# A helical minibinder for Fibrobacter TsaE

The site on TsaE, a tRNA threonylcarbamoyladenosine biosynthesis protein from Fibrobacter sp., posed a problem of mixed chemistry. Aromatic and aliphatic side chains lay among acidic ones, so a binder had to cover greasy surface while leaving nearby carboxylates with water or a polar partner. All structures and binding outcomes described here were computed, not measured.

Target sequence: MQLYTSSVAQTRQAGARLAKTAKAGDVYILDGDLGTGKTEFVRGFTDSLGGNATVRSPSFSILNIYQTGCIDVYHFDFYRLSDISELEELGFDDYIYGNGVCLIEWGSLFRDYLPPEARTIRFSDRGECQRVLDADFDF

Starting binder sequence: SEILDILHKLARKAGKGNRKVLFKIILRLAKVREAGAKKYPEELVKESIEKLRKVGKSALENGDKIDPEDIEAVIDLLENQ

Structure prediction before any mutation:
């Protein structure tokens, strides 16, 4: 399905929309260039579940964990990941097979390392202050 | 790939010790696919099968939720790649 957003608020609303249907153990890949709204989507998602954490891209730390009192959010960013041994050292299997929800920015860079049930949302800039969210599933 | 799909299914059902072994197999096989290889190297296949047989034995002894049929399926796929 495709969603069109023309503001930060609308991109956050799209994240909140997904959060209403998300289940423990879900894995979501968030692909798209810098500035296309991936982190704002995560913020809307996390806020909808009741999180109070400051959401920011974990491009250097690879992983931020947001506790929500409901389903915890495991926010990954693979942009700077250079060696897959970093995933092993991180204990990545504890998260993707766990009971939280994984939101993985740039996850398609390592698609073969992710479960087949992982869902993808592609963020693109359409121009004229519009962005397109192209999901391989409906939400 | 079907091999990786079954390995992820196994890892989701495994207890922590067996999950770590299965995830390491996933990482090594996925790295070969990322490099563009059409077949896994024979040494990696042999090592992976040995580890999968140990996981299967460990799961039976420990009452792990892993289905033995899924272990046999991935071994068959690796042998017949």
């Amino acid at each position: 399905m495709q969603l069109y957003t023309s503001s930060v608020a609308q991109t956050r609303q799209a994240g909140a929309r997904l959060a209403k249907t998300a289940k423990a153990g879900d894995v979501y890949i968030l692909d798209g260039d810098l500035g296309t709204g991936k982190t704002e989507f995560v913020r809307g998602f996390t806020d909808s579940l009741g999180g109070n954490a400051t959401v920011r891209s974990p491009s250097f730390s690879i992983l931020n964990i947001y506790q929500t009192g409901c389903i915890d959010v495991y926010h990954f960013d693979f942009y700077r990941l250079s060696d897959i041994s970093e995933l092993e050292e991180l204990g990545f299997d504890d998260y993707i097979y766990g009971n939280g929800v994984c939101l993985i920015e740039w996850g398609s860079l390592f698609r073969d390392y992710l479960p087949p049930e992982a869902r993808t949302i592609r963020f693109s800039d359409r121009g004229e202050c519009q962005r397109v969210l192209d999901a391989d599933f409906d939400f | 790939s079907e091999i990786l799909d079954i390995l992820h299914k196994l890892a989701r059902k495994a207890g922590k010790g067996n999950r770590k072994v299965l995830f390491k197999i996933i990482l090594r096989l996925a790295k070969v696919r990322e490099a563009g290889a059409k077949k896994y190297p024979e040494e990696l296949v042999k090592e992976s099968i040995e580890k999968l047989r140990k996981v299967g034995k460990s799961a039976l002894e420990n009452g792990d939720k892993i289905d033995p049929e899924d272990i046999e399926a991935v071994i068959d796929l690796l042998e017949n790649q």

The 81-residue binder met the site with two helices. Helix 1 lay against target Y97 and the loop from L114 to E117, while helix 2 ran from target D93 and D94 toward D112 and Y113. Each design was made from the baseline, the best design up to that point, and compared with it.

## The acidic pair D93 and D94 and its surroundings

The first design changed K to H at position 20 of the binder, in helix 2, where the lysine had formed salt bridges with target D93 and D94. The substitution was expected to leave affinity about the same, and it was not kept. Histidine only grazed D93, binder K24 gained contact with target E88, and binder F23 lost contact with target Y97. The lysine's bridges seemed dispensable, perhaps because binder R19 already paired with the same aspartates.

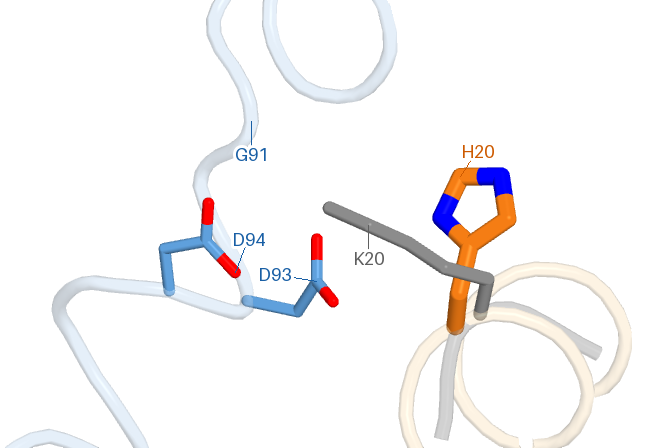
K to H at position 20 near target G91, D93 and D94, with the old side chain in gray, the new one in orange and target residues in blue. Only one of the repeated predictions is pictured each time, with dashes for its possible hydrogen bonds; the description keeps to bonds found in a majority of the models.

Next came R to E at position 19 and A to M at position 30, both in helix 2. The arginine had bridged target D93 and D94 and rested against Y97, and the alanine had touched target D112 and Y113. This design was expected to be a much weaker binder and was dropped. No reliable bound arrangement emerged. Glutamate would face like charges and methionine might crowd Y113, but the two effects could not be separated.

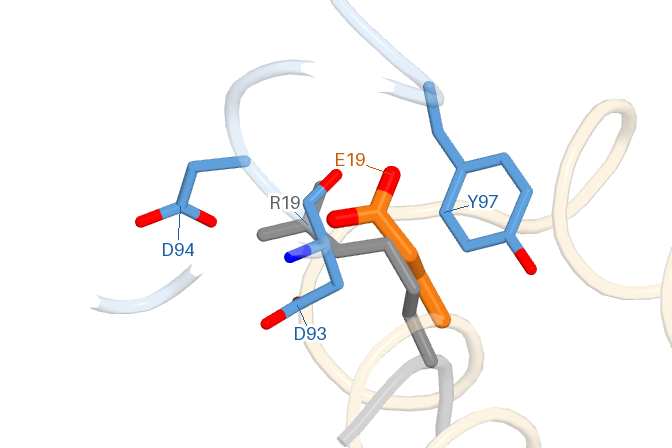
R to E at position 19, with target D93, D94 and Y97.

Another design combined D to A at position 5 with R to F at position 19. The aspartate, in helix 1, had contacted target P116, while the arginine had served D93, D94 and Y97. Together they were expected to hurt badly, and the baseline stood. The binder's placement was again uncertain. Phenylalanine cannot pair with carboxylates, so both replacements of R19 fitted a need for positive charge there, although neither was tested alone.

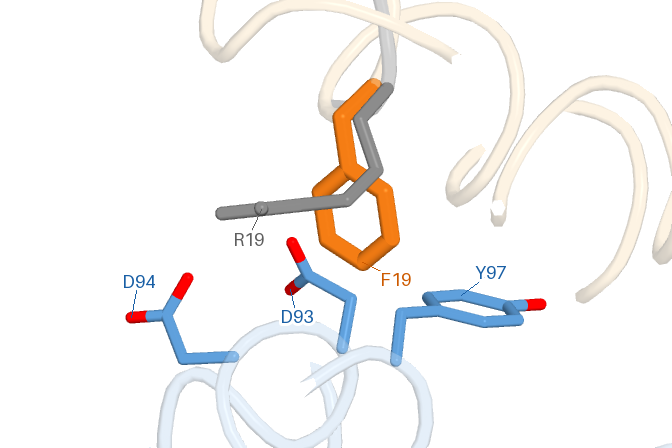
R to F at position 19, with the variant laid onto the earlier design's pose beside target D93, D94 and Y97.

D to N at position 5, beside target P116, was then paired with K to H at position 20, the lysine bridging D93 and D94. Little change in affinity was expected, and neither was retained. Asparagine kept the P116 contact, histidine just reached D93, and binder K24 again met target E88. Position 5 apparently did not need its charge to lie against a proline.

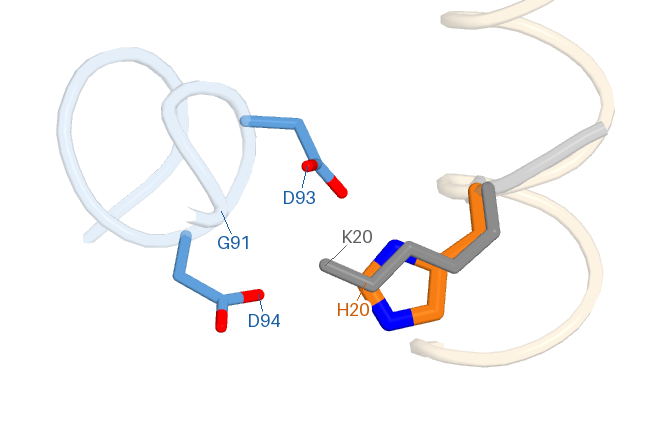
K to H at position 20, with target G91, D93 and D94.

The following design made K to L at position 20 and E to P at position 34, replacing that same lysine and a helix 2 glutamate hydrogen bonded to target Y113. It was expected to reduce affinity and was set aside. Leucine scarcely met D93, and proline made no lasting target contact. Binder R19 settled against D93 and K24 against E88, while binder L27 lost E88. Proline has no backbone amide hydrogen and may have disturbed the helix as well as removing the hydrogen bond, though the leucine could also have contributed.

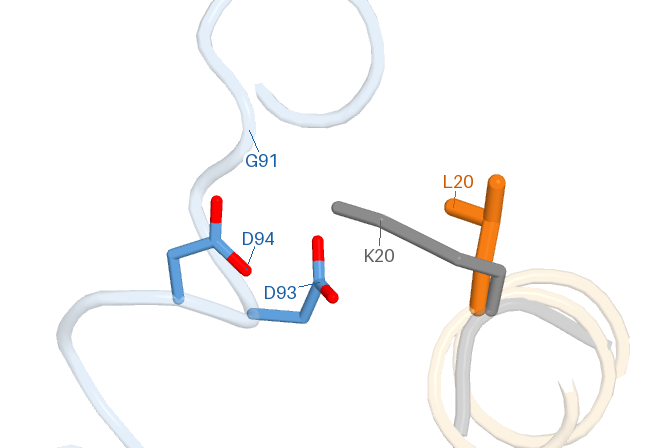
K to L at position 20, with target G91, D93 and D94.

## The aromatic surface around Y97 and Y113

F to Y at position 23 was tried with R to H at position 33. In helix 2, the phenylalanine had lain against target F92, D93 and Y97, and the arginine had formed a salt bridge with target D112. The pair was expected to weaken binding severely and was discarded. No dependable pose was found. Losing the bridge to D112 was a plausible cause, since histidine is shorter and mostly uncharged, but this design alone could not assign blame.

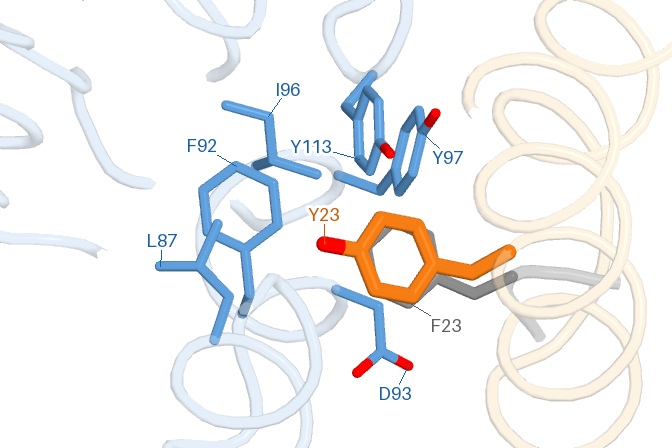
F to Y at position 23, with target L87, F92, D93, I96, Y97 and Y113.

K to H at position 20 then returned alongside A to G at position 30, removing the lysine's bridges to D93 and D94 and the methyl group that had touched D112 and Y113. This design was expected to be a stronger binder and became the baseline. Histidine again only brushed D93, but the backbone of G30 hydrogen bonded to target Y113. In helix 1, L4 reached target D112, and H8 gained contact with Y113 and a hydrogen bond to the D112 backbone. Because the histidine alone had been neutral, the glycine was the likely source of the gain. Removing the methyl group probably allowed a closer approach, outweighing glycine's usual cost to a helix.

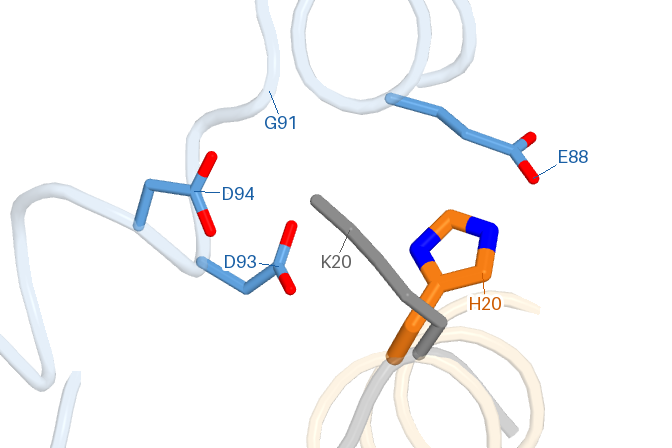
K to H at position 20, with target E88, G91, D93 and D94.

On this baseline, helix 2 received K to Y at position 24 and I to W at position 26. The lysine had formed a salt bridge with target E88, and the isoleucine had leaned on target Y113. A large reduction in affinity was expected, so both were rejected. The complex could not be modelled with confidence. Tyrosine gave up a charge pair and tryptophan may have been too bulky beside Y113, and either might have been responsible.

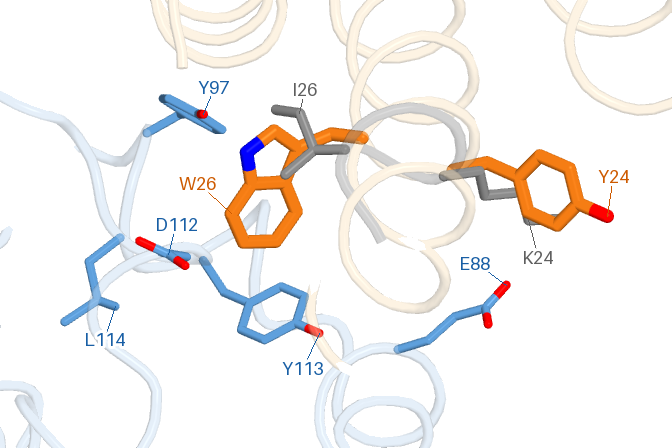
I to W at position 26 and K to Y at position 24, with target E88, Y97, D112, Y113 and L114.

H to Q at position 8 came next, with E to P at position 34. The histidine had hydrogen bonded to target Y97 and the backbone of D112 and L114, and had nestled against Y113 through P116. The glutamate had touched and hydrogen bonded to Y113. These substitutions were expected to hurt greatly and were not kept. Glutamine preserved the backbone bonds and the contacts with L114 and P116, but lost Y97, Y113 and P115. Proline had no stable contact, and binder R12 lost its bonds to the backbone of target G25 and I96. Glutamine seemed to mimic histidine's polar atoms but not its flat ring, though the proline confounded the comparison.

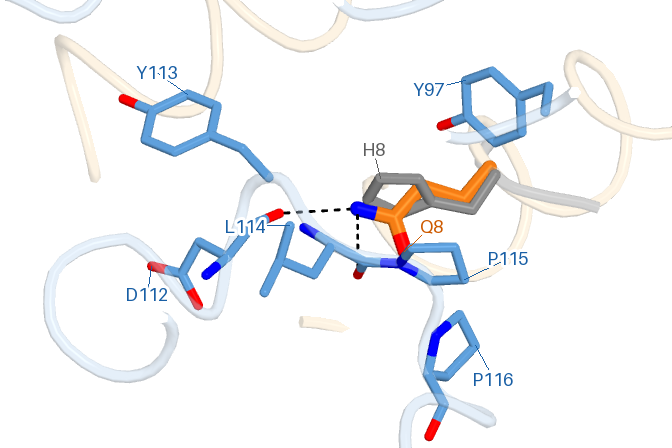
H to Q at position 8, with target Y97, D112, Y113, L114, P115 and P116.

F to Y at position 23 was then made alone, where the phenylalanine now touched target F92 and D93. It was expected to enhance affinity and was carried forward. Tyrosine kept those contacts, added I96 and Y97, and hydrogen bonded to the backbone of target Y113. Its hydroxyl probably anchored the ring by finding a polar partner within a greasy pocket. This cast suspicion on H33 in the earlier pairing, although the baseline had also changed since then.

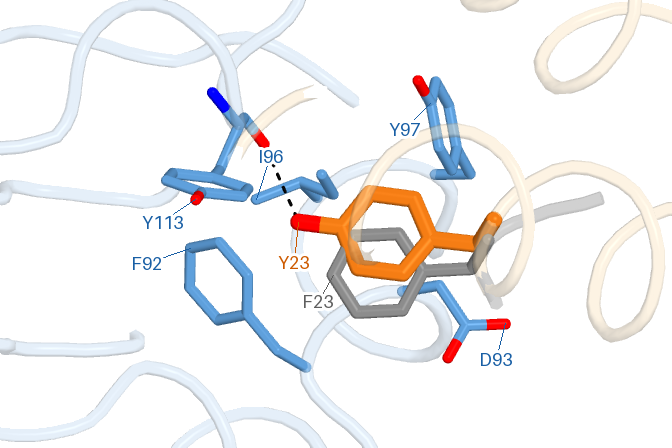
F to Y at position 23, with target F92, D93, I96, Y97 and Y113.

## The rim of the site and the supporting scaffold

One design changed I to V at position 66, a binder loop residue without a persistent target contact. It was expected to be a weaker binder, and isoleucine stayed. Valine made no such contact either, so the interface offered no explanation. An effect on the binder's own packing was possible.

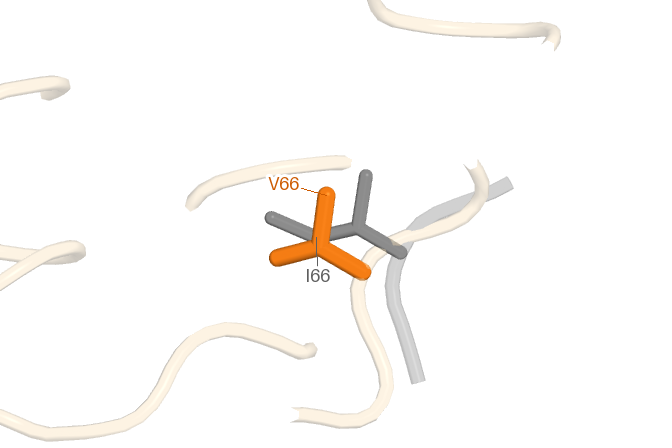
I to V at position 66, with no target residue close enough to be drawn.

E to P at position 34 was next made by itself, replacing the glutamate that touched and hydrogen bonded to target Y113. It was expected to hurt and was dropped. Proline did not engage the target, and binder K31 lost a salt bridge with target D83, suggesting a disturbance along this part of helix 2. Proline could therefore account for the decline seen with L20. The larger decline with Q8 hinted at a separate cost of losing H8.

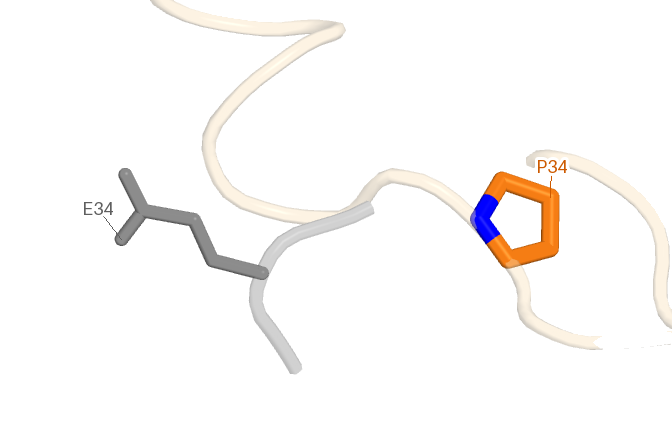
E to P at position 34, with the old binder laid onto the new pose and no target residue close enough to be drawn.

D to N at position 5 was combined with L to I at position 27. The aspartate had touched target P116, and the helix 2 leucine had contacted target I84, E88 and Y113. Affinity was expected to stay about level, so the baseline remained. Asparagine kept P116, while isoleucine kept I84 and Y113 but lost E88. The hydrophobic contacts were apparently the ones that mattered at position 27.

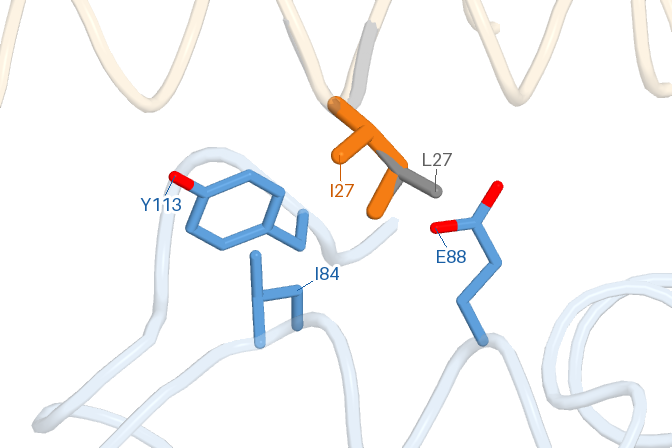
L to I at position 27, with target I84, E88 and Y113.

G to E at position 17 was then paired with L to I at position 27. The glycine, in helix 2, had no regular target contact, and the leucine still met I84, E88 and Y113. This combination was expected to help, and both substitutions entered the baseline. Glutamate stayed clear of the target, and isoleucine again touched only I84 and Y113, so the contacts did not explain the gain. Glutamate favors helices more than glycine does and may have steadied helix 2, but it was never tested alone.

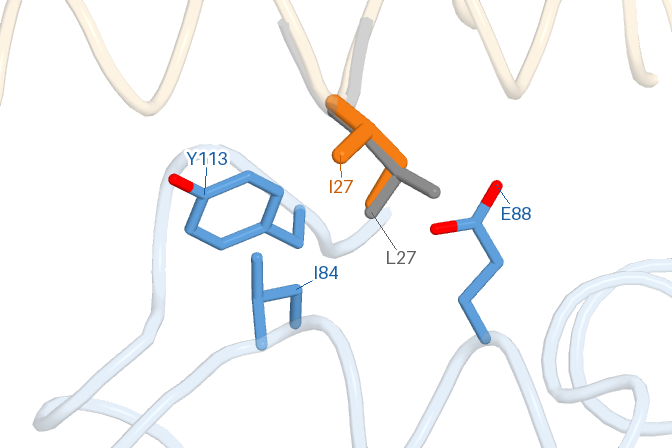
L to I at position 27, with target I84, E88 and Y113.

K to R at position 31 replaced a helix 2 lysine that bridged target D83, touched I84 and hydrogen bonded through its backbone to Y113. It was expected to make little difference and was not adopted. Arginine reproduced all of these interactions, suggesting that either long, positive side chain served.

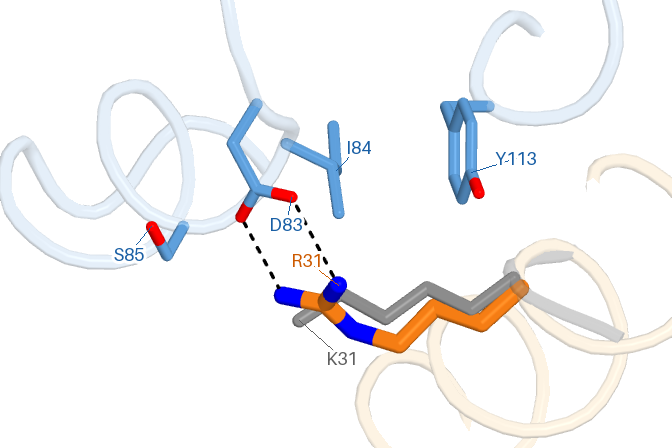
K to R at position 31, with target D83, I84, S85 and Y113.

K to F at position 16 was made together with E to G at position 34. The helix 2 lysine had only skimmed target D94, while the glutamate had held Y113. The result was expected to be a far weaker binder and was rejected. Phenylalanine likewise skimmed D94, glycine had no lasting contact, and binder H20 lost a hydrogen bond it had by then formed with D93. Loss of the Y113 interaction fitted every replacement of E34, though an exposed phenylalanine near acidic residues may have added to the cost.

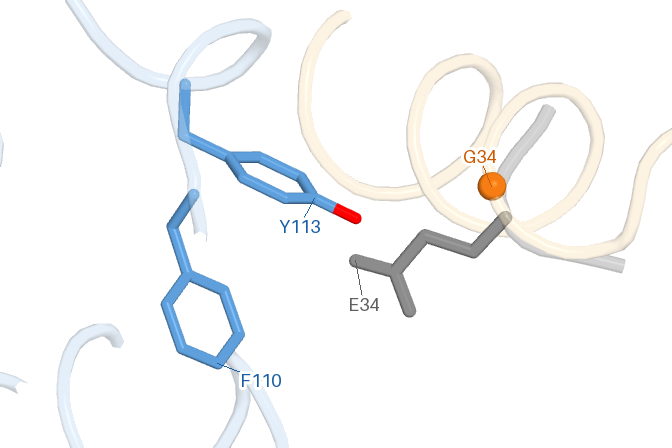
E to G at position 34, with target F110 and Y113.

## What the site favored

The best design carried G to E at position 17, K to H at position 20, F to Y at position 23, L to I at position 27 and A to G at position 30. It was expected to be a much stronger binder than the start, and its interface was modelled with confidence.

Final binder sequence: SEILDILHKLARKAGKENRHVLYKIIIRLGKVREAGAKKYPEELVKESIEKLRKVGKSALENGDKIDPEDIEAVIDLLENQ

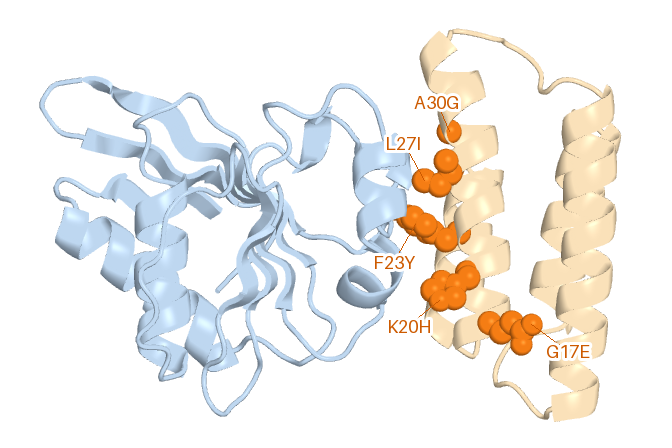
The whole final complex, with the target in pale blue, the binder in pale orange and the side chains that differ from the start as orange spheres.

The predictions favored a close fit around target Y113: glycine at binder position 30, tyrosine at 23 to reach the target backbone, medium aliphatic side chains at 26 and 27, and glutamate at 34. In helix 1, H8 and R12 tied Y97 to the neighboring target loop. Positive side chains at 19, 31 and 33 matched target D93 and D94, D83 and D112 respectively, although the evidence for R19 and R33 came from paired substitutions. Charge appeared optional at positions 5 and 20.

The predictions disfavored proline at 34 and, less conclusively, glycine there, bulky residues at 26 or 30, and the loss of H8, R19, K24 or R33. Away from the target, they favored keeping I66 and possibly a helix-forming residue at 17.